# Designing a minibinder for axonemal dynein light chain 1

The target is axonemal dynein light chain 1 from Endopterygota.

Target sequence: MARSTTIKDALKRWQEEHDGQDPVEAVDIHLQFRWPPIEKMDGTLGTLEVVGDTLEELWISYNLIDKLKGVESLRKLKVLYMANNSVRDWGELAKLQAISGTLEDLVFAGNPLVENLDETAYVREVTKRLPTLKKLDGVPMLTEEED

Starting binder: MDYYEQIIKVAEDHKEVFKKNPKLEELLKEFKKALDEGDEEEAEKAIEKLLKELRKAFPKRGIP

Structure prediction before any mutation:
């Protein structure tokens, strides 16, 4: 297995690459195509609990994330780009319900979960779980109001 | 699919991005050569360089 990392350790390396910038002040954090690739978003995003009240955008496409435990700490998150990760279960995507009050823009294409679905089924399954989402994979969602 | 294979697939699926960026083409060649030779240490060095360039050149969303 190739090397992998946690989002906590990836953020430490991100700080080193950005002259020690403190991520707690960040409104957006860009971790796409990380080396080593990120495999866990878990409770060490409790390191991101410090940014949970400020972070609005997180870019983590092209990593190896398979579980979304920890995402609930990102209480202000509006944009999540996580294309081409390793999420295999709808129960994991459903964890985004914990931040559905702020989450508007999701990119999720290229995860194993969606490989065998046509576009209509994919949109339906995401809408069922995240009915307030405004954009999926760059395409605005048409949300019908329920009576 | 392991991460090395995932990155090679990115190059295959997005040839236009690589053709427009000679640095990406060069780094991809270095990476593939290291893999062909079974040189894991060189493969890790090469993919790190390739990913740094991809972060600059590839759409921020990770999709076209």
């Amino acid at each position: 297995m190739a090397r992998s990392t946690t989002i906590k350790d990836a953020l430490k390396r991100w700080q080193e690459e950005h002259d020690g910038q403190d991520p707690v002040e960040a409104v957006d954090i860009h971790l796409q195509f990380r080396w080593p690739p990120i495999e866990k978003m878990d409770g060490t995003l409790g390191t991101l609990e410090v940014v949970g009240d400020t972070l609005e955008e997180l870019w983590i496409s092209y990593n190896l994330i398979d579980k979304l435990k920890g995402v609930e700490s990102l209480r202000k998150l509006k944009v999540l780009y996580m294309a081409n990760n390793s999420v295999r279960d709808w129960g994991e995507l459903a964890k985004l319900q914990a931040i559905s009050g702020t989450l508007e823009d999701l990119v999720f294409a290229g995860n194993p979960l969606v490989e065998n679905l046509d576009e209509t089924a994919y949109v339906r399954e995401v809408t069922k779980r995240l009915p307030t989402l405004k954009k999926l994979d760059g395409v605005p969602m048409l949300t019908e109001e329920e009576d | 699919m392991d991460y090395y294979e995932q990155i090679i697939k990115v190059a295959e699926d997005h040839k236009e991005v690589f053709k427009k960026n000679p640095k990406l083409e060069e780094l991809l060649k270095e990476f593939k050569k290291a893999l062909d030779e079974g040189d894991e240490e060189e493969a890790e060095k090469a993919i790190e360089k390739l990913l740094k360039e991809l972060r600059k050149a590839f759409p921020k969303r990770g999709i076209p």

Every structure and outcome here reflects a computer's prediction of the interface, with nothing measured in a lab.

## Around the target's Tyr62 and His30

What does Gln6Met/Phe58Tyr/Arg61Tyr do to the starting binder? The mutant comes out ahead in the prediction and becomes the parent, the design that further swaps build on. In helix 1, Met6 trades a hydrogen bond to the backbone of the target's Asn84 for contact with its Tyr62. In helix 4, Tyr58 only grazes the target's Phe33, where Phe58 met both Phe33 and Tyr62. Tyr61 rests against the target's Val107 and Gly138, giving up a backbone hydrogen bond to Ser61 but removing a positive charge near Lys135. Charge relief or the methionine's packing could help, though neither is isolated.

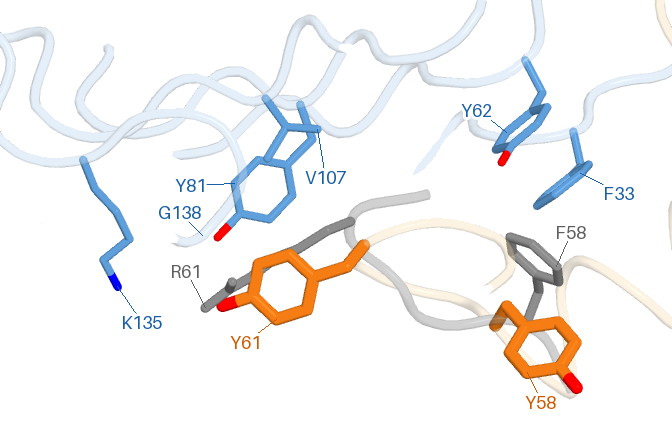
Arg61Tyr and Phe58Tyr near the target's Phe33, Tyr62, Val107 and Lys135, with old side chains gray, new ones orange and target residues blue. In every panel, a dashed line is a polar contact in that particular model; the description keeps to bonds found in a majority of the models.

How does Val10Asn/Leu51Phe fare? It is predicted to diminish binding, so the parent stays. Asn10 adds a hydrogen bond to the target's Tyr62, and Phe51 touches its Phe33 and Trp35 as leucine did. However, the binder's Tyr3 and Met6 lose their side-chain packing against that tyrosine, which may outweigh the new bond.

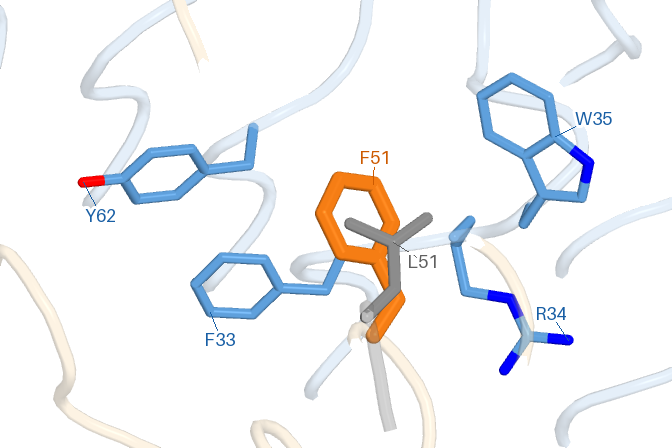
Leu51Phe beside the target's Phe33 and Trp35.

What about Pro59Ile, late in helix 4? This swap is predicted to boost binding and is kept. Proline lay against the target's Trp59, whereas isoleucine meets its His30, and the binder shifts. The binder's Ile7 and Tyr58 settle against the target's Phe33, and Arg55 forms a salt bridge with the target's Glu17. Proline strains helices, so replacing it may let this one sit better.

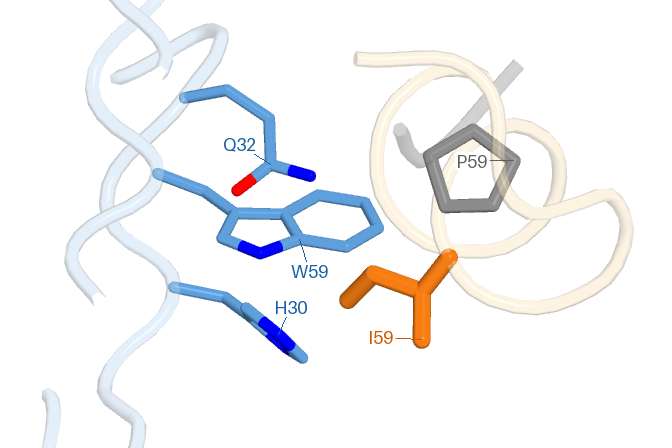
Pro59Ile with the target's His30, Gln32 and Trp59.

Does Glu40Asp/Tyr58Phe make a difference? The pair is predicted to be helpful and gives the new parent. Binder position 40 has no lasting target contact either way, and position 58, now phenylalanine again, keeps touching the target's Phe33 and Tyr62. The contacts do not explain the gain, although a ring without a hydroxyl may suit these aromatic neighbors.

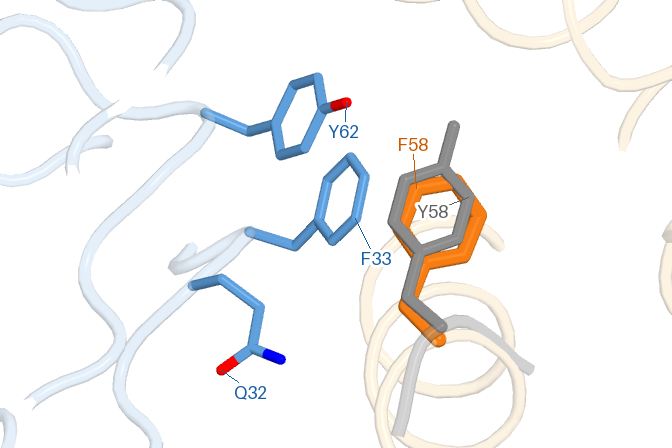
Tyr58Phe near the target's Gln32, Phe33 and Tyr62.

## The target's Phe33–Trp35 loop and the binder's periphery

What happens with Val10Phe/Glu44Asp/Arg55Ile? The mutant falls far behind in the prediction and is dropped. Phe10 adds contact with the target's Phe33, and Asp44 still touches its Trp35. Ile55 retains only the contact with Phe33, losing arginine's salt bridge to the target's Glu17 and hydrogen bonds to the backbone of Gln32 and Phe33. That loss is a plausible cause, but the other swaps could contribute.

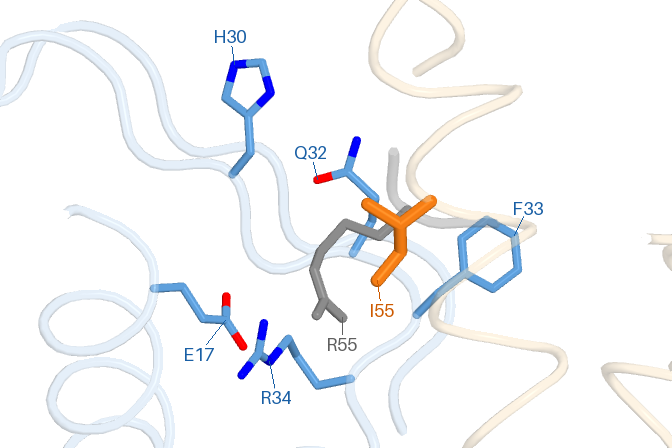
Arg55Ile with the target's Glu17, Gln32, Phe33 and Arg34.

And Glu30Gln/Lys32Arg/Tyr61Ser? Together they are predicted to be harmful, and the parent stands. Binder positions 30 and 32 lie in helix 3, away from the target, and Tyr61 no longer holds a steady contact in this parent. The replacements make none either, so the contacts leave the decline unexplained.

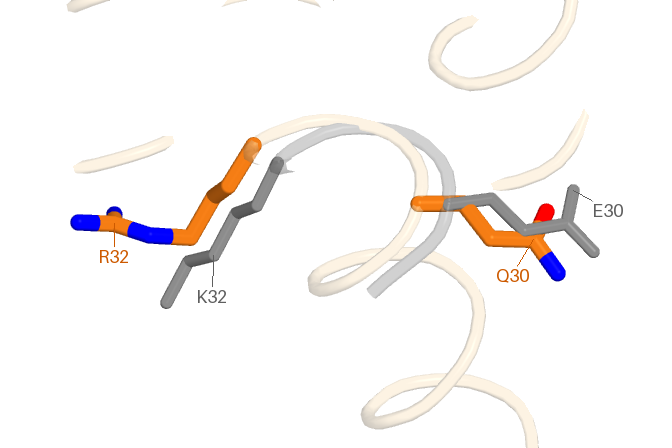
Glu30Gln and Lys32Arg, with no target residue close enough to draw.

How does the binder respond to Phe18Leu/Leu24Ala/Ile47Leu? The swaps are predicted to be harmless, but bring no clear gain and are not kept. Positions 18 and 24, in helices 2 and 3, stay off the interface. Leu47 touches the target's Trp35 as isoleucine did, suggesting that a similarly sized hydrophobic side chain can serve here.

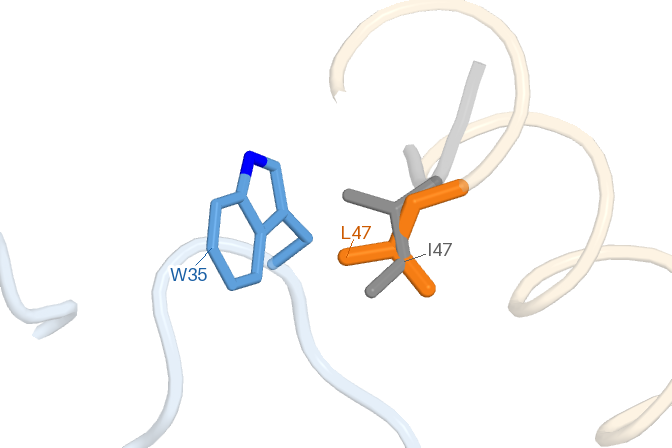
Ile47Leu next to the target's Trp35.

What does His14Tyr/Phe18Leu/Ile47Leu bring? It comes out behind in the prediction and is set aside. The binder's His14, in a loop, brushed the target's Tyr62, while Tyr14 makes no steady contact. The binder's Tyr3 also loses its hydrogen bond to that residue's backbone. Since the other swaps were tolerated in the previous mutant, suspicion falls on His14Tyr, though Leu24Ala is also absent here.

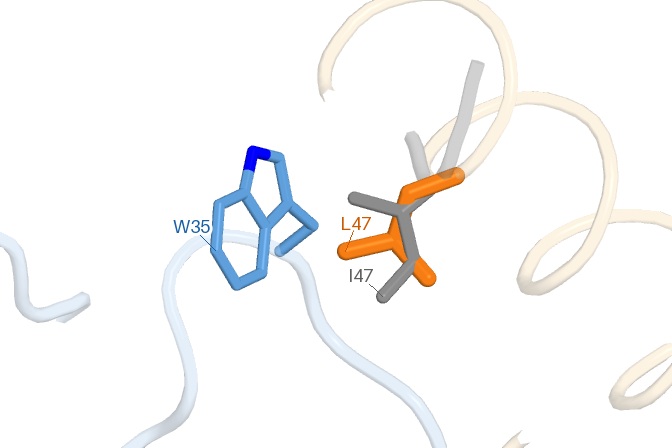
Ile47Leu and the target's Trp35.

Where does Val10Met/Leu51Met/Phe58Val land? It lands far behind the parent in the prediction and is discarded. Both methionines keep their predecessors' contacts, but Val58 touches the target's Gln32 and Phe33 without reaching Tyr62. The binder's Tyr3 loses its backbone hydrogen bond, and Tyr4 and Ile7 lose contact with the target's Trp35 and Phe33, respectively. Removing the ring at 58 may loosen the whole cluster, though no swap is isolated.

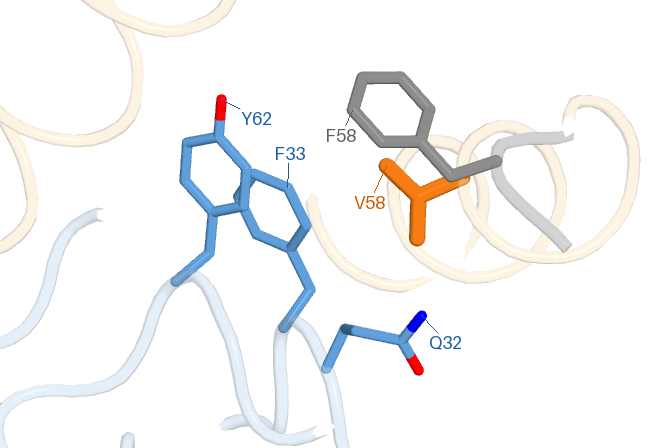
Phe58Val near the target's Gln32, Phe33 and Tyr62.

What does Tyr61Ser do alone? Predicted binding is essentially unchanged, and the parent keeps its tyrosine. Neither side chain holds a steady target contact. This points to Glu30Gln or Lys32Arg in the earlier decline, perhaps acting through the binder's own fold.

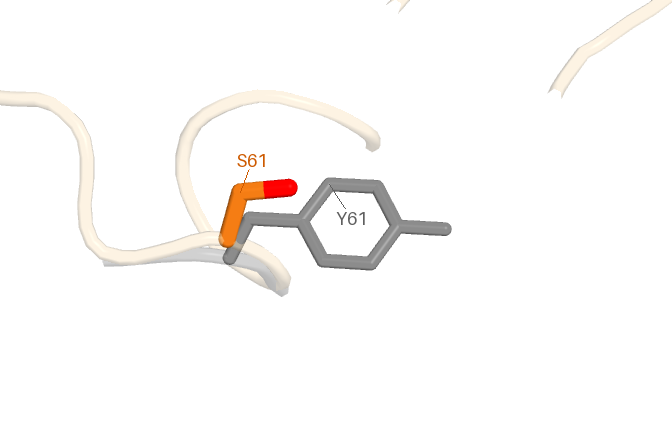
Tyr61Ser, with no target residue near enough to show.

## The target's Trp35, Phe33 and their neighbors

What is the effect of Ile47Ala? It is predicted to diminish binding sharply and is not adopted. Alanine no longer reaches the target's Trp35, and the binder's Ile7 loses contact with the target's Phe33. With leucine tolerated here, the likely requirement is enough hydrophobic bulk to cover the tryptophan.

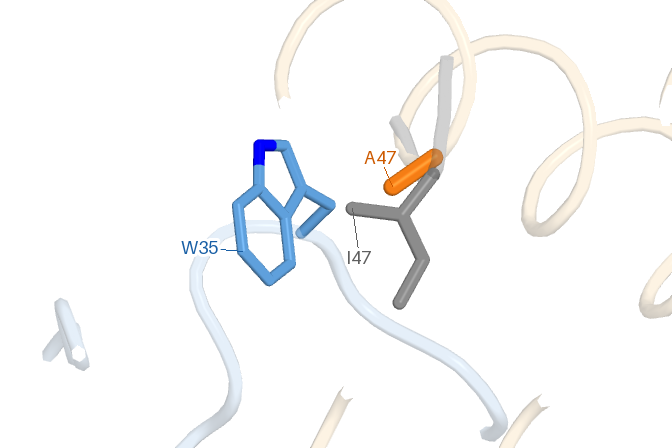
Ile47Ala beside the target's Trp35.

How does Phe58Tyr fare by itself? It is predicted to be harmful, so phenylalanine stays. Both rings touch the target's Phe33 and Tyr62, and the contacts reveal no cause; the hydroxyl may be costly to bury. The result supports crediting Tyr58Phe for its earlier gain and suggests that the first mutant improved despite its Tyr58.

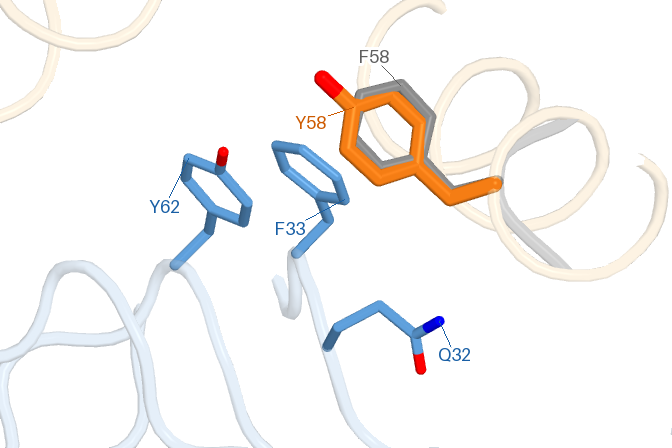
Phe58Tyr with the target's Gln32, Phe33 and Tyr62.

What follows from Tyr3Ile/Tyr4Gly/Glu44Phe? The prediction puts this mutant far behind, and it is dropped. The binder's Tyr3 touched the target's Trp35, Pro37, Tyr62, Asn63 and Leu64 and hydrogen-bonded to the Tyr62 backbone. Ile3 keeps only Trp35, while Gly4 and Phe44 both lose that tryptophan. So much lost packing probably explains the fall, and glycine may also weaken helix 1.

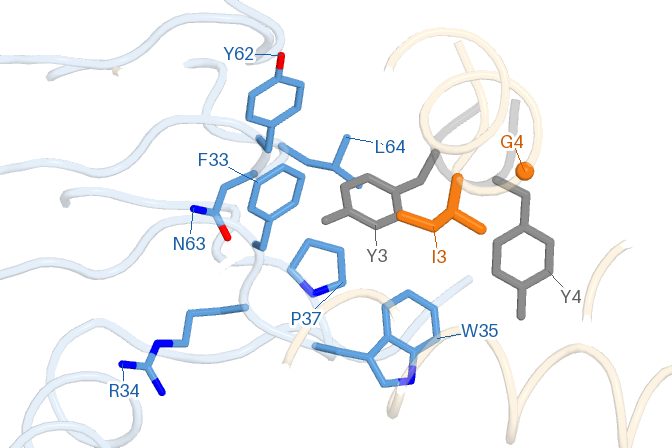
Tyr3Ile and Tyr4Gly near the target's Trp35, Pro37, Tyr62, Asn63 and Leu64.

And Glu44Asp on its own? This swap is predicted to be very harmful and is not kept. Asp44 still touches the target's Trp35 and even gains a salt bridge to its Arg3, but the binder's Tyr4 loses contact with the tryptophan. The shorter side chain may disturb packing there, and aspartate is less favorable in helices. It could also account for much of the decline with Val10Phe/Glu44Asp/Arg55Ile.

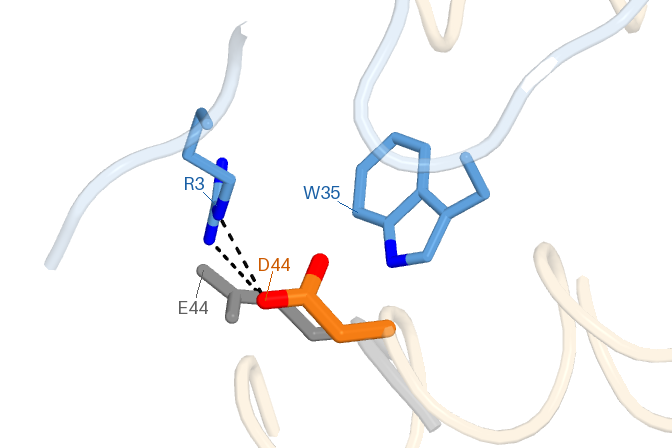
Glu44Asp with the target's Arg3 and Trp35.

What does Glu48Ala/Leu51Lys/Arg55Gln do? It comes out far behind in the prediction, leaving the parent in place. The mutant cannot be reliably positioned on the target, so its contacts are unknown. In the parent, Glu48 lies against the target's Trp35, Leu51 against its Phe33 and Trp35, and Arg55 pairs with its Glu17. Putting lysine's charge between those aromatic rings is one plausible problem.

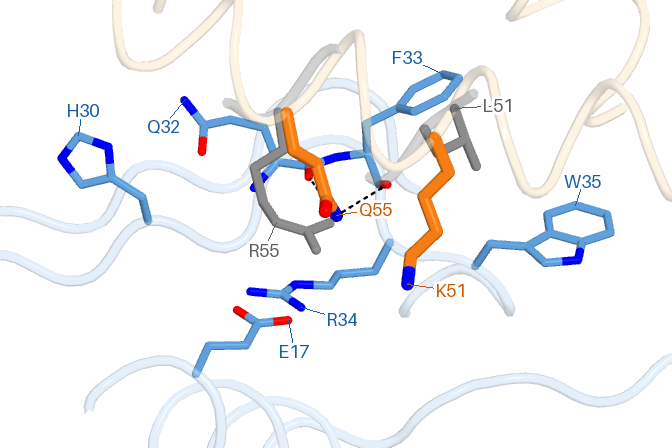
Arg55Gln and Leu51Lys with the target's Glu17, Phe33, Arg34 and Trp35.

How does Tyr4Trp/Arg55Asp/Ile63Ser turn out? Predicted binding drops steeply, and the mutant is discarded. Trp4 still meets the target's Trp35, while Ser63, in the binder's tail, loses a faint contact with the target's Trp59. Asp55 turns a like-charge encounter with the target's Arg34 into a salt bridge and hydrogen-bonds to Gln32, but gives up Glu17 and the backbone bonds. The binder's Glu48 and Pro64 also lose their contacts. Arginine's reach may matter more than matching the nearest charge, though position 55 never changes alone.

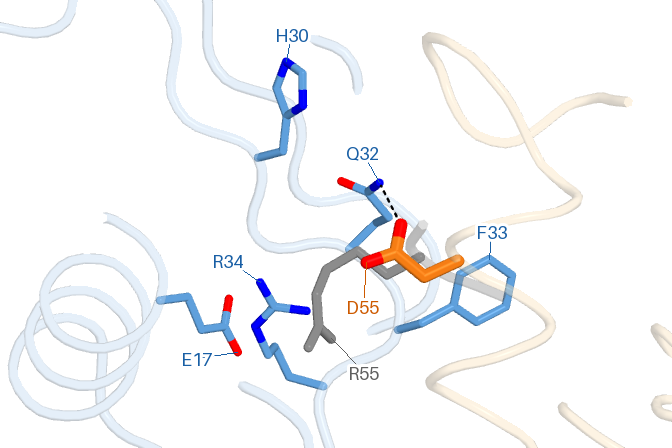
Arg55Asp among the target's Glu17, Gln32, Phe33 and Arg34.

## The whole interface

The best design carries Gln6Met, Glu40Asp, Pro59Ile and Arg61Tyr, with phenylalanine restored at 58. It comes out far ahead of the starting binder in the prediction, with a confidently modelled interface.

Final binder: MDYYEMIIKVAEDHKEVFKKNPKLEELLKEFKKALDEGDDEEAEKAIEKLLKELRKAFIKYGIP

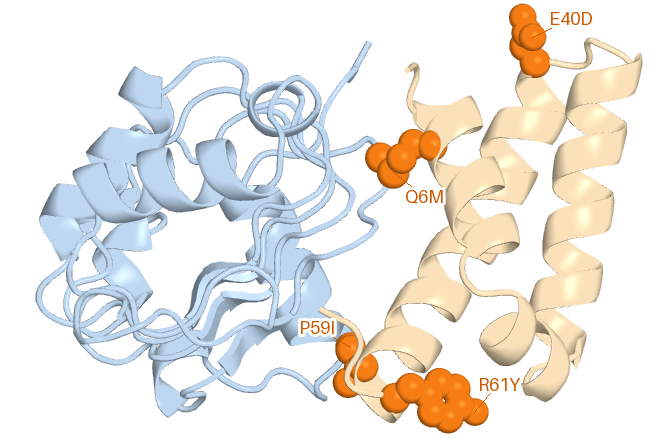
The final complex, with the target pale blue, the binder pale orange and side chains that differ from the start shown as orange spheres.

The predictions favor a binder that uses helices 1 and 4 to surround the target's exposed Phe33, Trp35 and Tyr62. Binder Tyr3 spans Trp35 and Tyr62, while Tyr4, Glu44, Ile47 and Glu48 also cover Trp35. Hydrophobic Met6, Ile7, Val10, Leu51 and Leu54 fill in around the target's rings.

Single swaps give the firmest guidance, favoring glutamate over aspartate at binder position 44, isoleucine over alanine at 47, phenylalanine over tyrosine at 58 and isoleucine over proline at 59. Combined swaps suggest keeping tyrosine at 3, leucine at 51 and an arginine at 55 that reaches the target's Glu17 and loop backbone. Position 61 accepts either tyrosine or serine. The predictions discourage shrinking the side chains that cover the target's rings, or gaining a hydrogen bond or salt bridge at the expense of that packing.